# Reshaping a nanobody against NusB

The target is transcription antitermination factor NusB from Erysipelothrix sp.

Target sequence: MIRQNERENAMIYLYQMLVKAEAKIEDILGDDGLLSDDFSGVIDNVLENIRNYRTLLDQQLIDWTFERLGFIEQAILLLALAEQKVLDTPKSVIIDEAIILSKKFSDEDSYKLVNATLDKVIQ

Starting nanobody, numbered sequentially along the chain: QVQLVESGGGLVQAGDSLRLSCAASGRTSSLYEMGWFRQAPGKERERVASILVRDGSTDYADSVKGRFTISRDNAKRTLYLQMNTLKPEDTAVYYCAARDWELETYWGQGTQVTVSS

Structure prediction before any mutation:
Amino acid sequence: MIRQNERENAMIYLYQMLVKAEAKIEDILGDDGLLSDDFSGVIDNVLENIRNYRTLLDQQLIDWTFERLGFIEQAILLLALAEQKVLDTPKSVIIDEAIILSKKFSDEDSYKLVNATLDKVIQ
Amino acid sequence: QVQLVESGGGLVQAGDSLRLSCAASGRTSSLYEMGWFRQAPGKERERVASILVRDGSTDYADSVKGRFTISRDNAKRTLYLQMNTLKPEDTAVYYCAARDWELETYWGQGTQVTVSS
């Protein structure tokens, strides 16, 4: 199964939720842009634990806050944390795929921030 | 390698205005966020204001909202903090800070602001 497309859809969904707060998945991805069962579970975990995940990320950002990151970076980091919990994906895979997402959807240097943050927070 | 040098501090009376400047040099193209922090005697350092390099969006501590304004010039090598309606509780050493995309934080040496009643 090609998980890269599944992660992209999940990341896009989280991004739209962070930007709009009321976005629905069918409005973002369309009828054919469905989340897989695995990544629907990951999204549910993010939504249920978002406050806890933000606290964890804030602790690693010392003096600066998670909320000052761009919404794409926020979505990538939240997805990575939840995927580890829900799917038990190995750390190296989580980081590599998060870097791919950041290079595709964010600024040229964004992957450095994503890598540095996840290296600190994921065991 | 980013060097930050603050200037503009001094002794002023309550109600006065003061403008701090921070000159940045070195690899400033790698910066993600810049900001002003302050530390009063016996207290922990606190964030006062910050600005994102990418889009210029700002954020302020509640204690300074409406009185302080952070800005950058168009050349993006100088950070400013305009401090209006100063109060004695604003007395602190003010630090310029910058964070790069690798989450390394750079600090200036600080400039003293003293607000007398």

Nothing here is measured in an experiment: structures and binding effects alike are computational predictions.

## CDR1 and CDR2 around the target's Arg68

What happens when Y32W in CDR1 is combined with R54N in CDR2?

Prediction: The mutant ranks worse than the parent, our starting design. The parent's Tyr32 hydrogen-bonds to the backbone of target Arg68 and Gly70 and lies against Leu69 and Leu113. Its Arg54 forms salt bridges with target Glu73 and Asp107. Added bulk or lost charge could be responsible, but the mutant cannot be placed reliably.

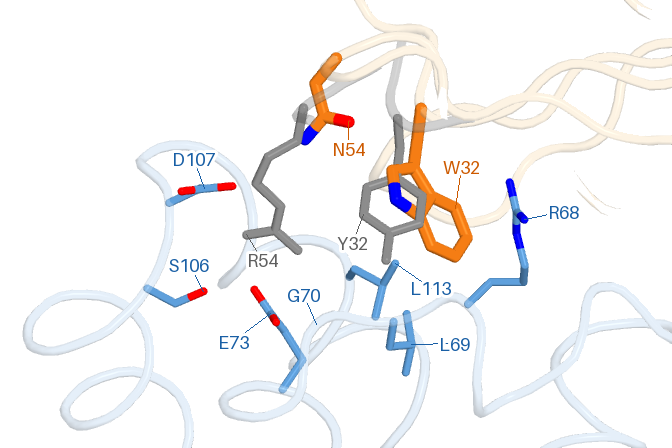
Y32W and R54N near target Arg68, Glu73 and Asp107, with old side chains gray, new ones orange and target residues blue. Each close-up shows one of several predicted models, with close polar atoms joined by dashes; only those that persist from model to model count as bonds in the text.

What about Y32F, which removes only the hydroxyl?

Prediction: The modelled interaction is about the same, and the parent stays. Phe32 gives up both backbone hydrogen bonds but still rests on target Leu69 and Leu113, suggesting that the ring matters more than the hydroxyl.

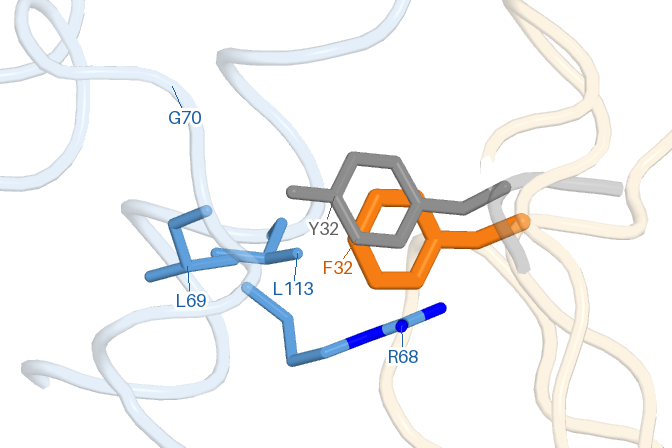
Y32F beside target Arg68, Leu69, Gly70 and Leu113.

How does L52D in CDR2 fare?

Prediction: Predicted binding is weaker. The parent's Leu52 sits against target Arg68. Aspartate offers a complementary charge but less nonpolar surface, which may be a poor trade, though no dependable structure is available to show it.

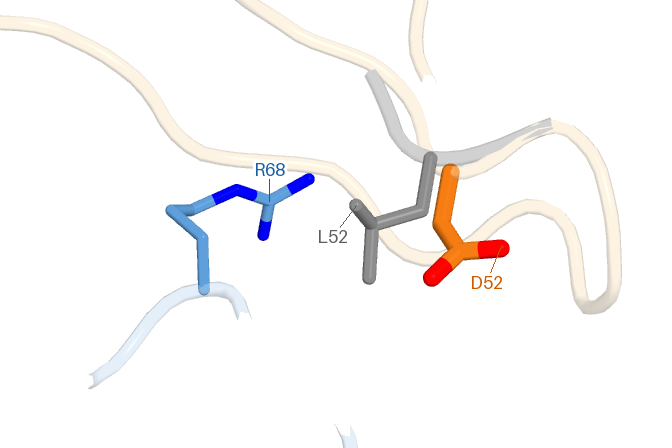
L52D next to target Arg68.

And the small CDR2 swap S50T?

Prediction: It ranks level with the parent and is not kept. Binder Ser50 hydrogen-bonds to target Arg68. Threonine retains a hydroxyl, but the mutant's placement is too uncertain to say whether that bond survives.

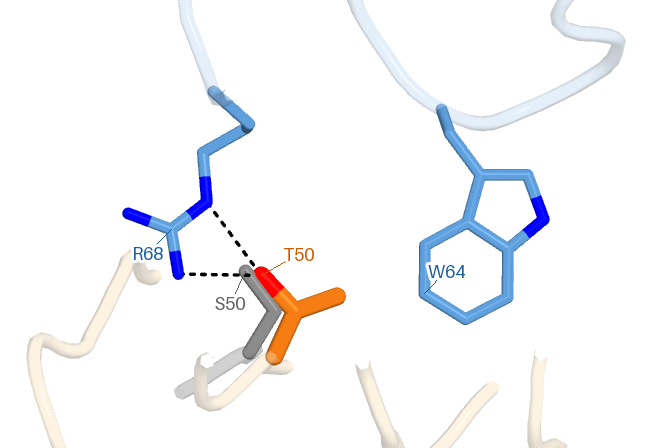
S50T near target Trp64 and Arg68.

What does pairing Y32R with S57D in CDR2 do?

Prediction: The mutant is predicted to bind more tightly and becomes the parent. Binder Asp57 keeps serine's backbone hydrogen bond to target Arg68 and adds a salt bridge to it. Binder Arg32 loses Leu69 and Gly70 but pairs with target Glu73, while binder Arg54 switches from Glu73 to Asp109. Either new charge could account for the gain.

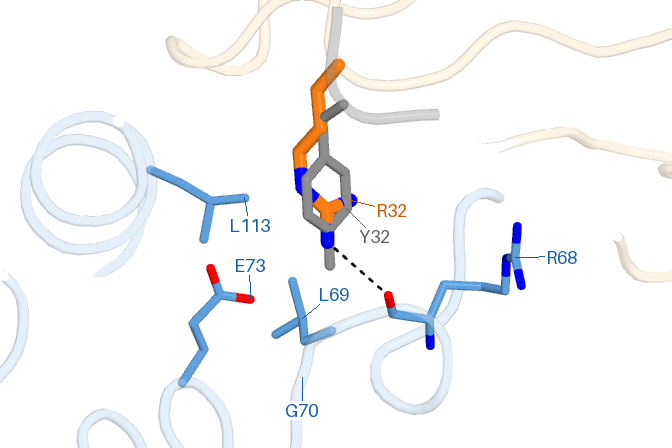
Y32R among target Arg68, Leu69, Gly70, Glu73 and Leu113.

What if position 50 gets a ring, with S50Y?

Prediction: The calculation disfavors it, and its binding geometry is unresolved. Since threonine is tolerated, tyrosine may simply be too large for the spot where binder Ser50 meets target Arg68.

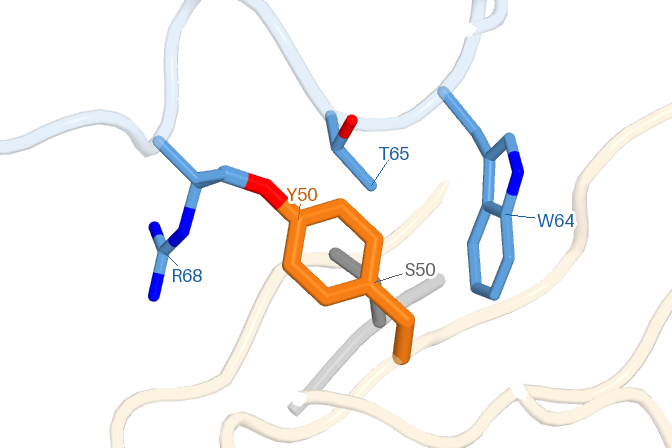
S50Y near target Trp64, Thr65 and Arg68.

## The target's acidic loop, Leu113 and Trp64

How do M34K in CDR1 and R54Y work together?

Prediction: Predicted binding is far weaker. The parent's Met34 only grazes target Trp64, but this position usually points into a nanobody's core, where lysine would be costly. Tyr54 also cannot reproduce arginine's salt bridges to target Asp107 and Asp109. Both explanations are tentative, as the mutant has no trustworthy placement.

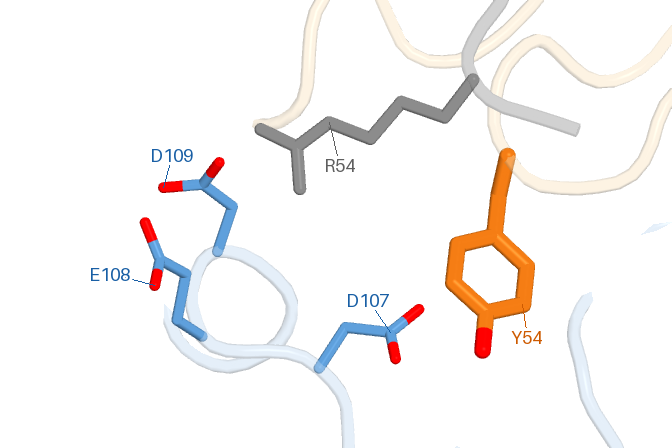
R54Y by target Asp107, Glu108 and Asp109.

What comes of R32M?

Prediction: The mutant ranks worse. The parent's Arg32 bonds to target Glu73 and the Arg68 backbone and touches Leu113. Methionine offers neither those polar interactions nor an aromatic ring, a plausible cause that the uncertain model cannot confirm.

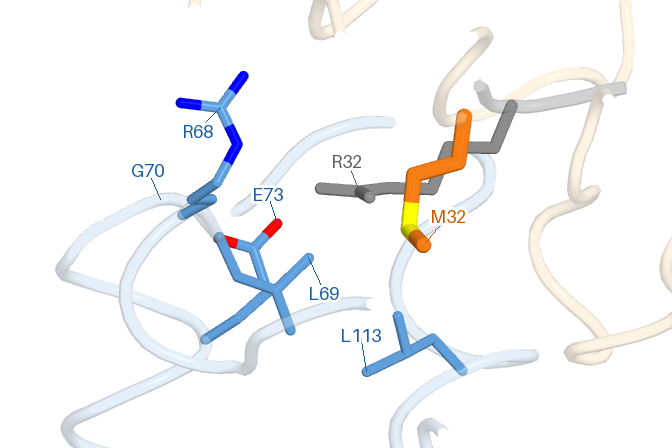
R32M near target Arg68, Glu73 and Leu113.

What about L52K together with R99L in CDR3?

Prediction: The modelled interaction gets stronger, and both swaps carry forward. Binder Lys52 still lies along target Arg68 and adds a hydrogen bond to its backbone, despite their like charges. Leu99 gives up arginine's contacts with target Leu61 but stays on Trp64, which binder Thr105 now hydrogen-bonds and packs against. Nonpolar leucine may suit that ring, though neither swap can be credited alone.

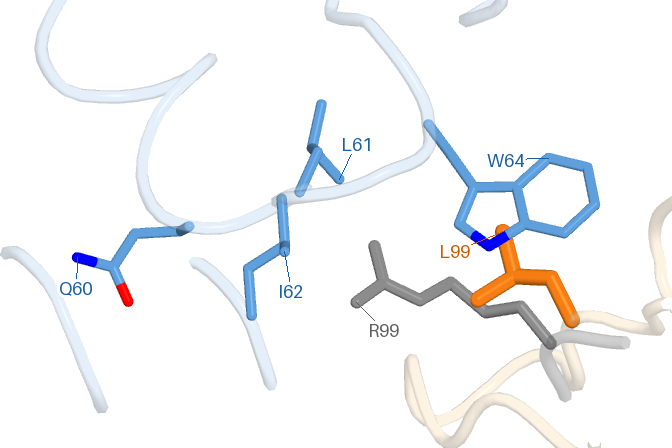
R99L near target Gln60, Leu61, Ile62 and Trp64.

What happens if R32Y restores the original tyrosine?

Prediction: The calculation favors it, making this the new parent. Binder Tyr32 trades the Glu73 salt bridge for renewed packing on target Leu69, while keeping Leu113 and the Arg68 backbone bond. A ring seems to suit this patch, which hints that S57D drove the earlier paired gain, although the background has since changed.

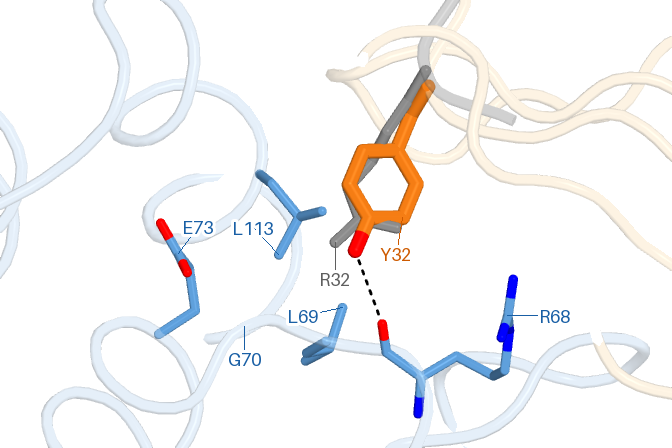
R32Y beside target Arg68, Leu69, Glu73 and Leu113.

How does Y32L compare?

Prediction: It is predicted to bind more weakly. Binder Leu32 only brushes target Leu113 and loses both Leu69 and the Arg68 backbone bond. Alongside the phenylalanine and methionine results, this suggests that reach and a flat ring matter beyond hydrophobicity.

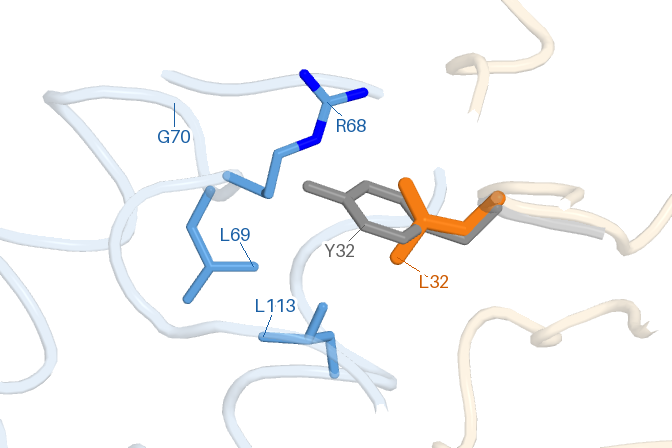
Y32L near target Arg68, Leu69 and Leu113.

What does R54V do by itself?

Prediction: The modelled interaction gets weaker. The parent's Arg54 packs against target Asp109 and forms a salt bridge with it, whereas valine hardly reaches Asp107. This single swap supports the idea that the acidic patch wants a long, positive side chain, consistent with both double mutants that remove it.

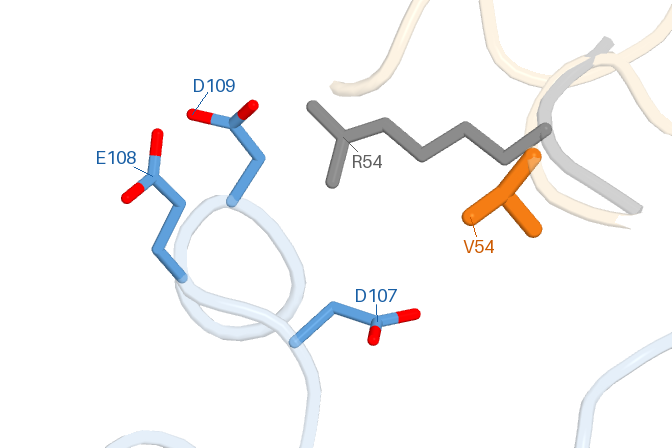
R54V facing target Asp107, Glu108 and Asp109.

What if CDR3 takes a different aromatic, with W101Y?

Prediction: Predicted binding is stronger, so Tyr101 joins the parent. Like tryptophan, it lies against target Asp109, Ser110 and Lys112 and keeps a backbone-to-backbone hydrogen bond with Leu113. It loses packing on Leu113 but gains a hydrogen bond to Asp107. A smaller ring with a polar tip probably fits this charged surface better.

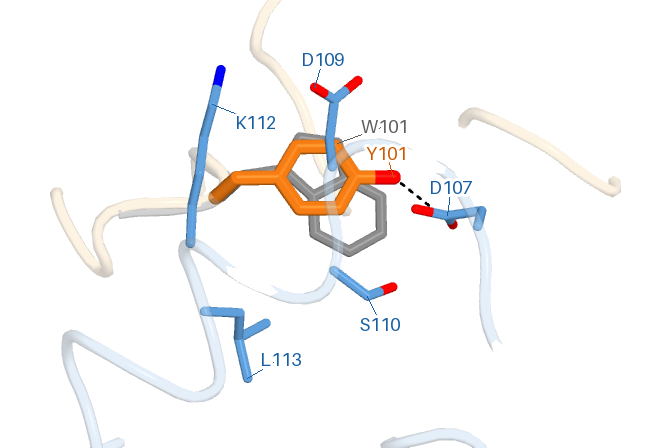
W101Y among target Asp107, Asp109, Ser110, Lys112 and Leu113.

## The surface from the target's Asp63 to Lys120

What is the effect of E33L in CDR1?

Prediction: The mutant ranks better and becomes the parent. Binder Leu33 loses glutamate's salt bridge to target Arg68 but still nestles against Trp64 and Arg68, and neighboring binder Tyr32 gains packing and a hydrogen bond with target Glu73. With binder Asp57 already pairing with Arg68, nonpolar contact may be worth more here than another charge.

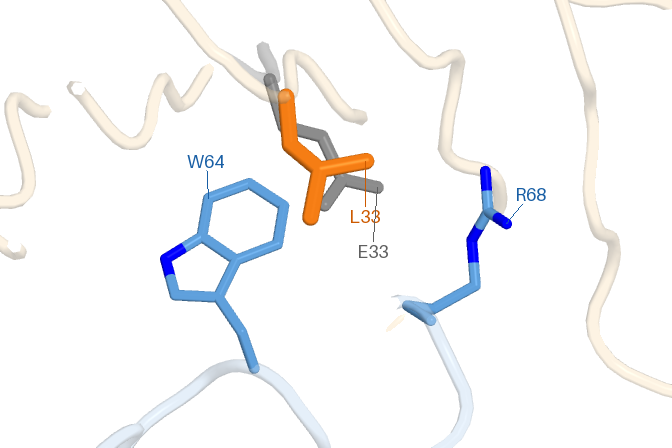
E33L against target Trp64 and Arg68.

What happens when G35K adds a side chain nearby?

Prediction: The calculation strongly disfavors it. The parent's Gly35 makes only glancing contact with target Trp64. Lysine gains hydrogen bonds to target Thr65 and the Asp63 backbone, but binder Tyr32 loses its hold on Gly70 and Glu73. The long side chain probably pushes the interface out of register.

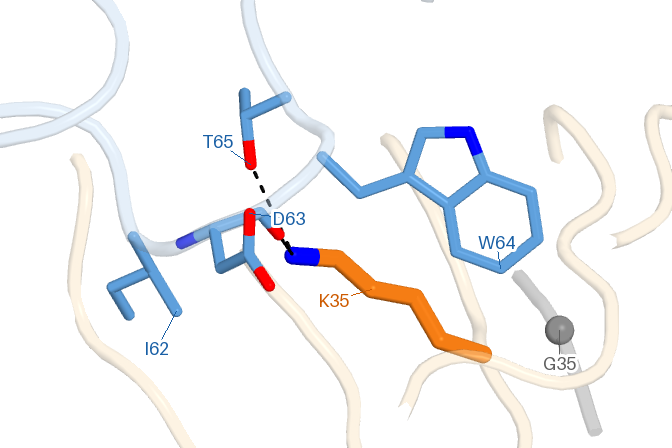
G35K near target Asp63, Trp64 and Thr65.

How does L33P fare with L103A in CDR3?

Prediction: The mutant is predicted to bind much more weakly. Binder Pro33 keeps target Trp64 but loses Arg68. Ala103 keeps target Ala116, loses Thr117 and picks up Lys120. Binder Tyr32 again parts from Gly70 and Glu73. Proline may distort the backbone and alanine may cover too little helix, but their effects cannot be separated.

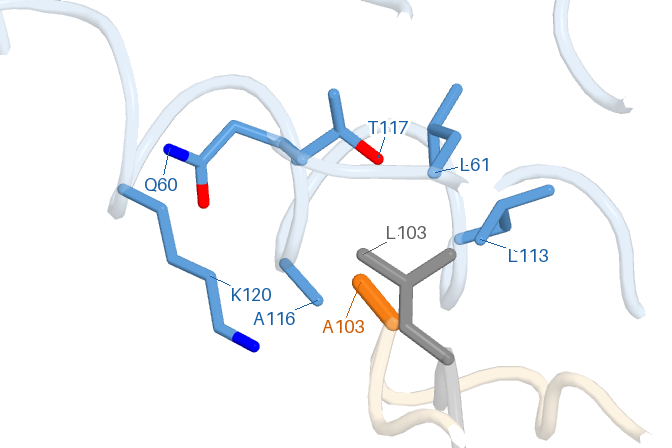
L103A near target Leu113, Ala116, Thr117 and Lys120.

## The whole interface

The best design carries E33L, L52K, S57D, R99L and W101Y, with Tyr32 restored. It ranks far better than the start, and its interface is modelled with confidence.

Final sequence: QVQLVESGGGLVQAGDSLRLSCAASGRTSSLYLMGWFRQAPGKERERVASIKVRDGDTDYADSVKGRFTISRDNAKRTLYLQMNTLKPEDTAVYYCAALDYELETYWGQGTQVTVSS

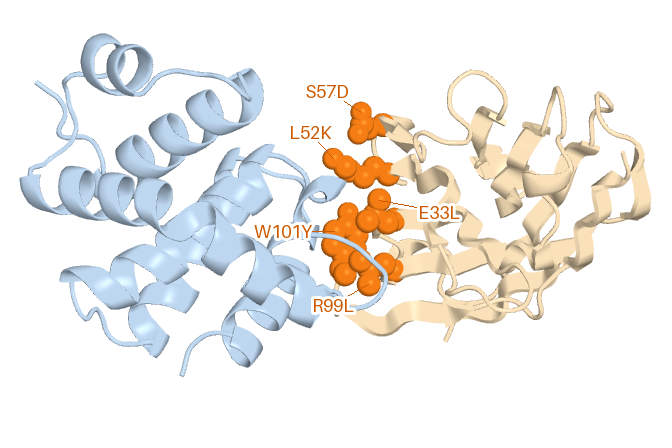
The final complex, with the target pale blue, the binder pale orange and side chains that differ from the start as orange spheres.

What does this target want from a binder? The predictions favor a largely nonpolar cradle for target Trp64, built from binder Leu33, Phe37, Ala97 and Leu99, with a hydrogen bond from Thr105. At the edge, binder Arg45 and Trp107 meet target Asp63. Target Arg68 is the other hub, held by a small hydroxyl at binder position 50, a salt bridge from Asp57 and packing from Leu33, Lys52 and Asp59. The case for Lys52, Asp57 and Leu99 rests on paired swaps.

The calculations also favor tyrosine or phenylalanine at binder position 32 over target Leu69 and Leu113, and Arg54 with Tyr101 against the acidic Asp107 and Asp109. Binder Leu103 covers target Ala116 and Thr117.

They argue against leucine or methionine at binder position 32, lysine at 35, a large ring at 50, aspartate at 52 and removing the charge at 54. Lys34, Pro33 and Ala103 call for caution, though each appears only in a double mutant.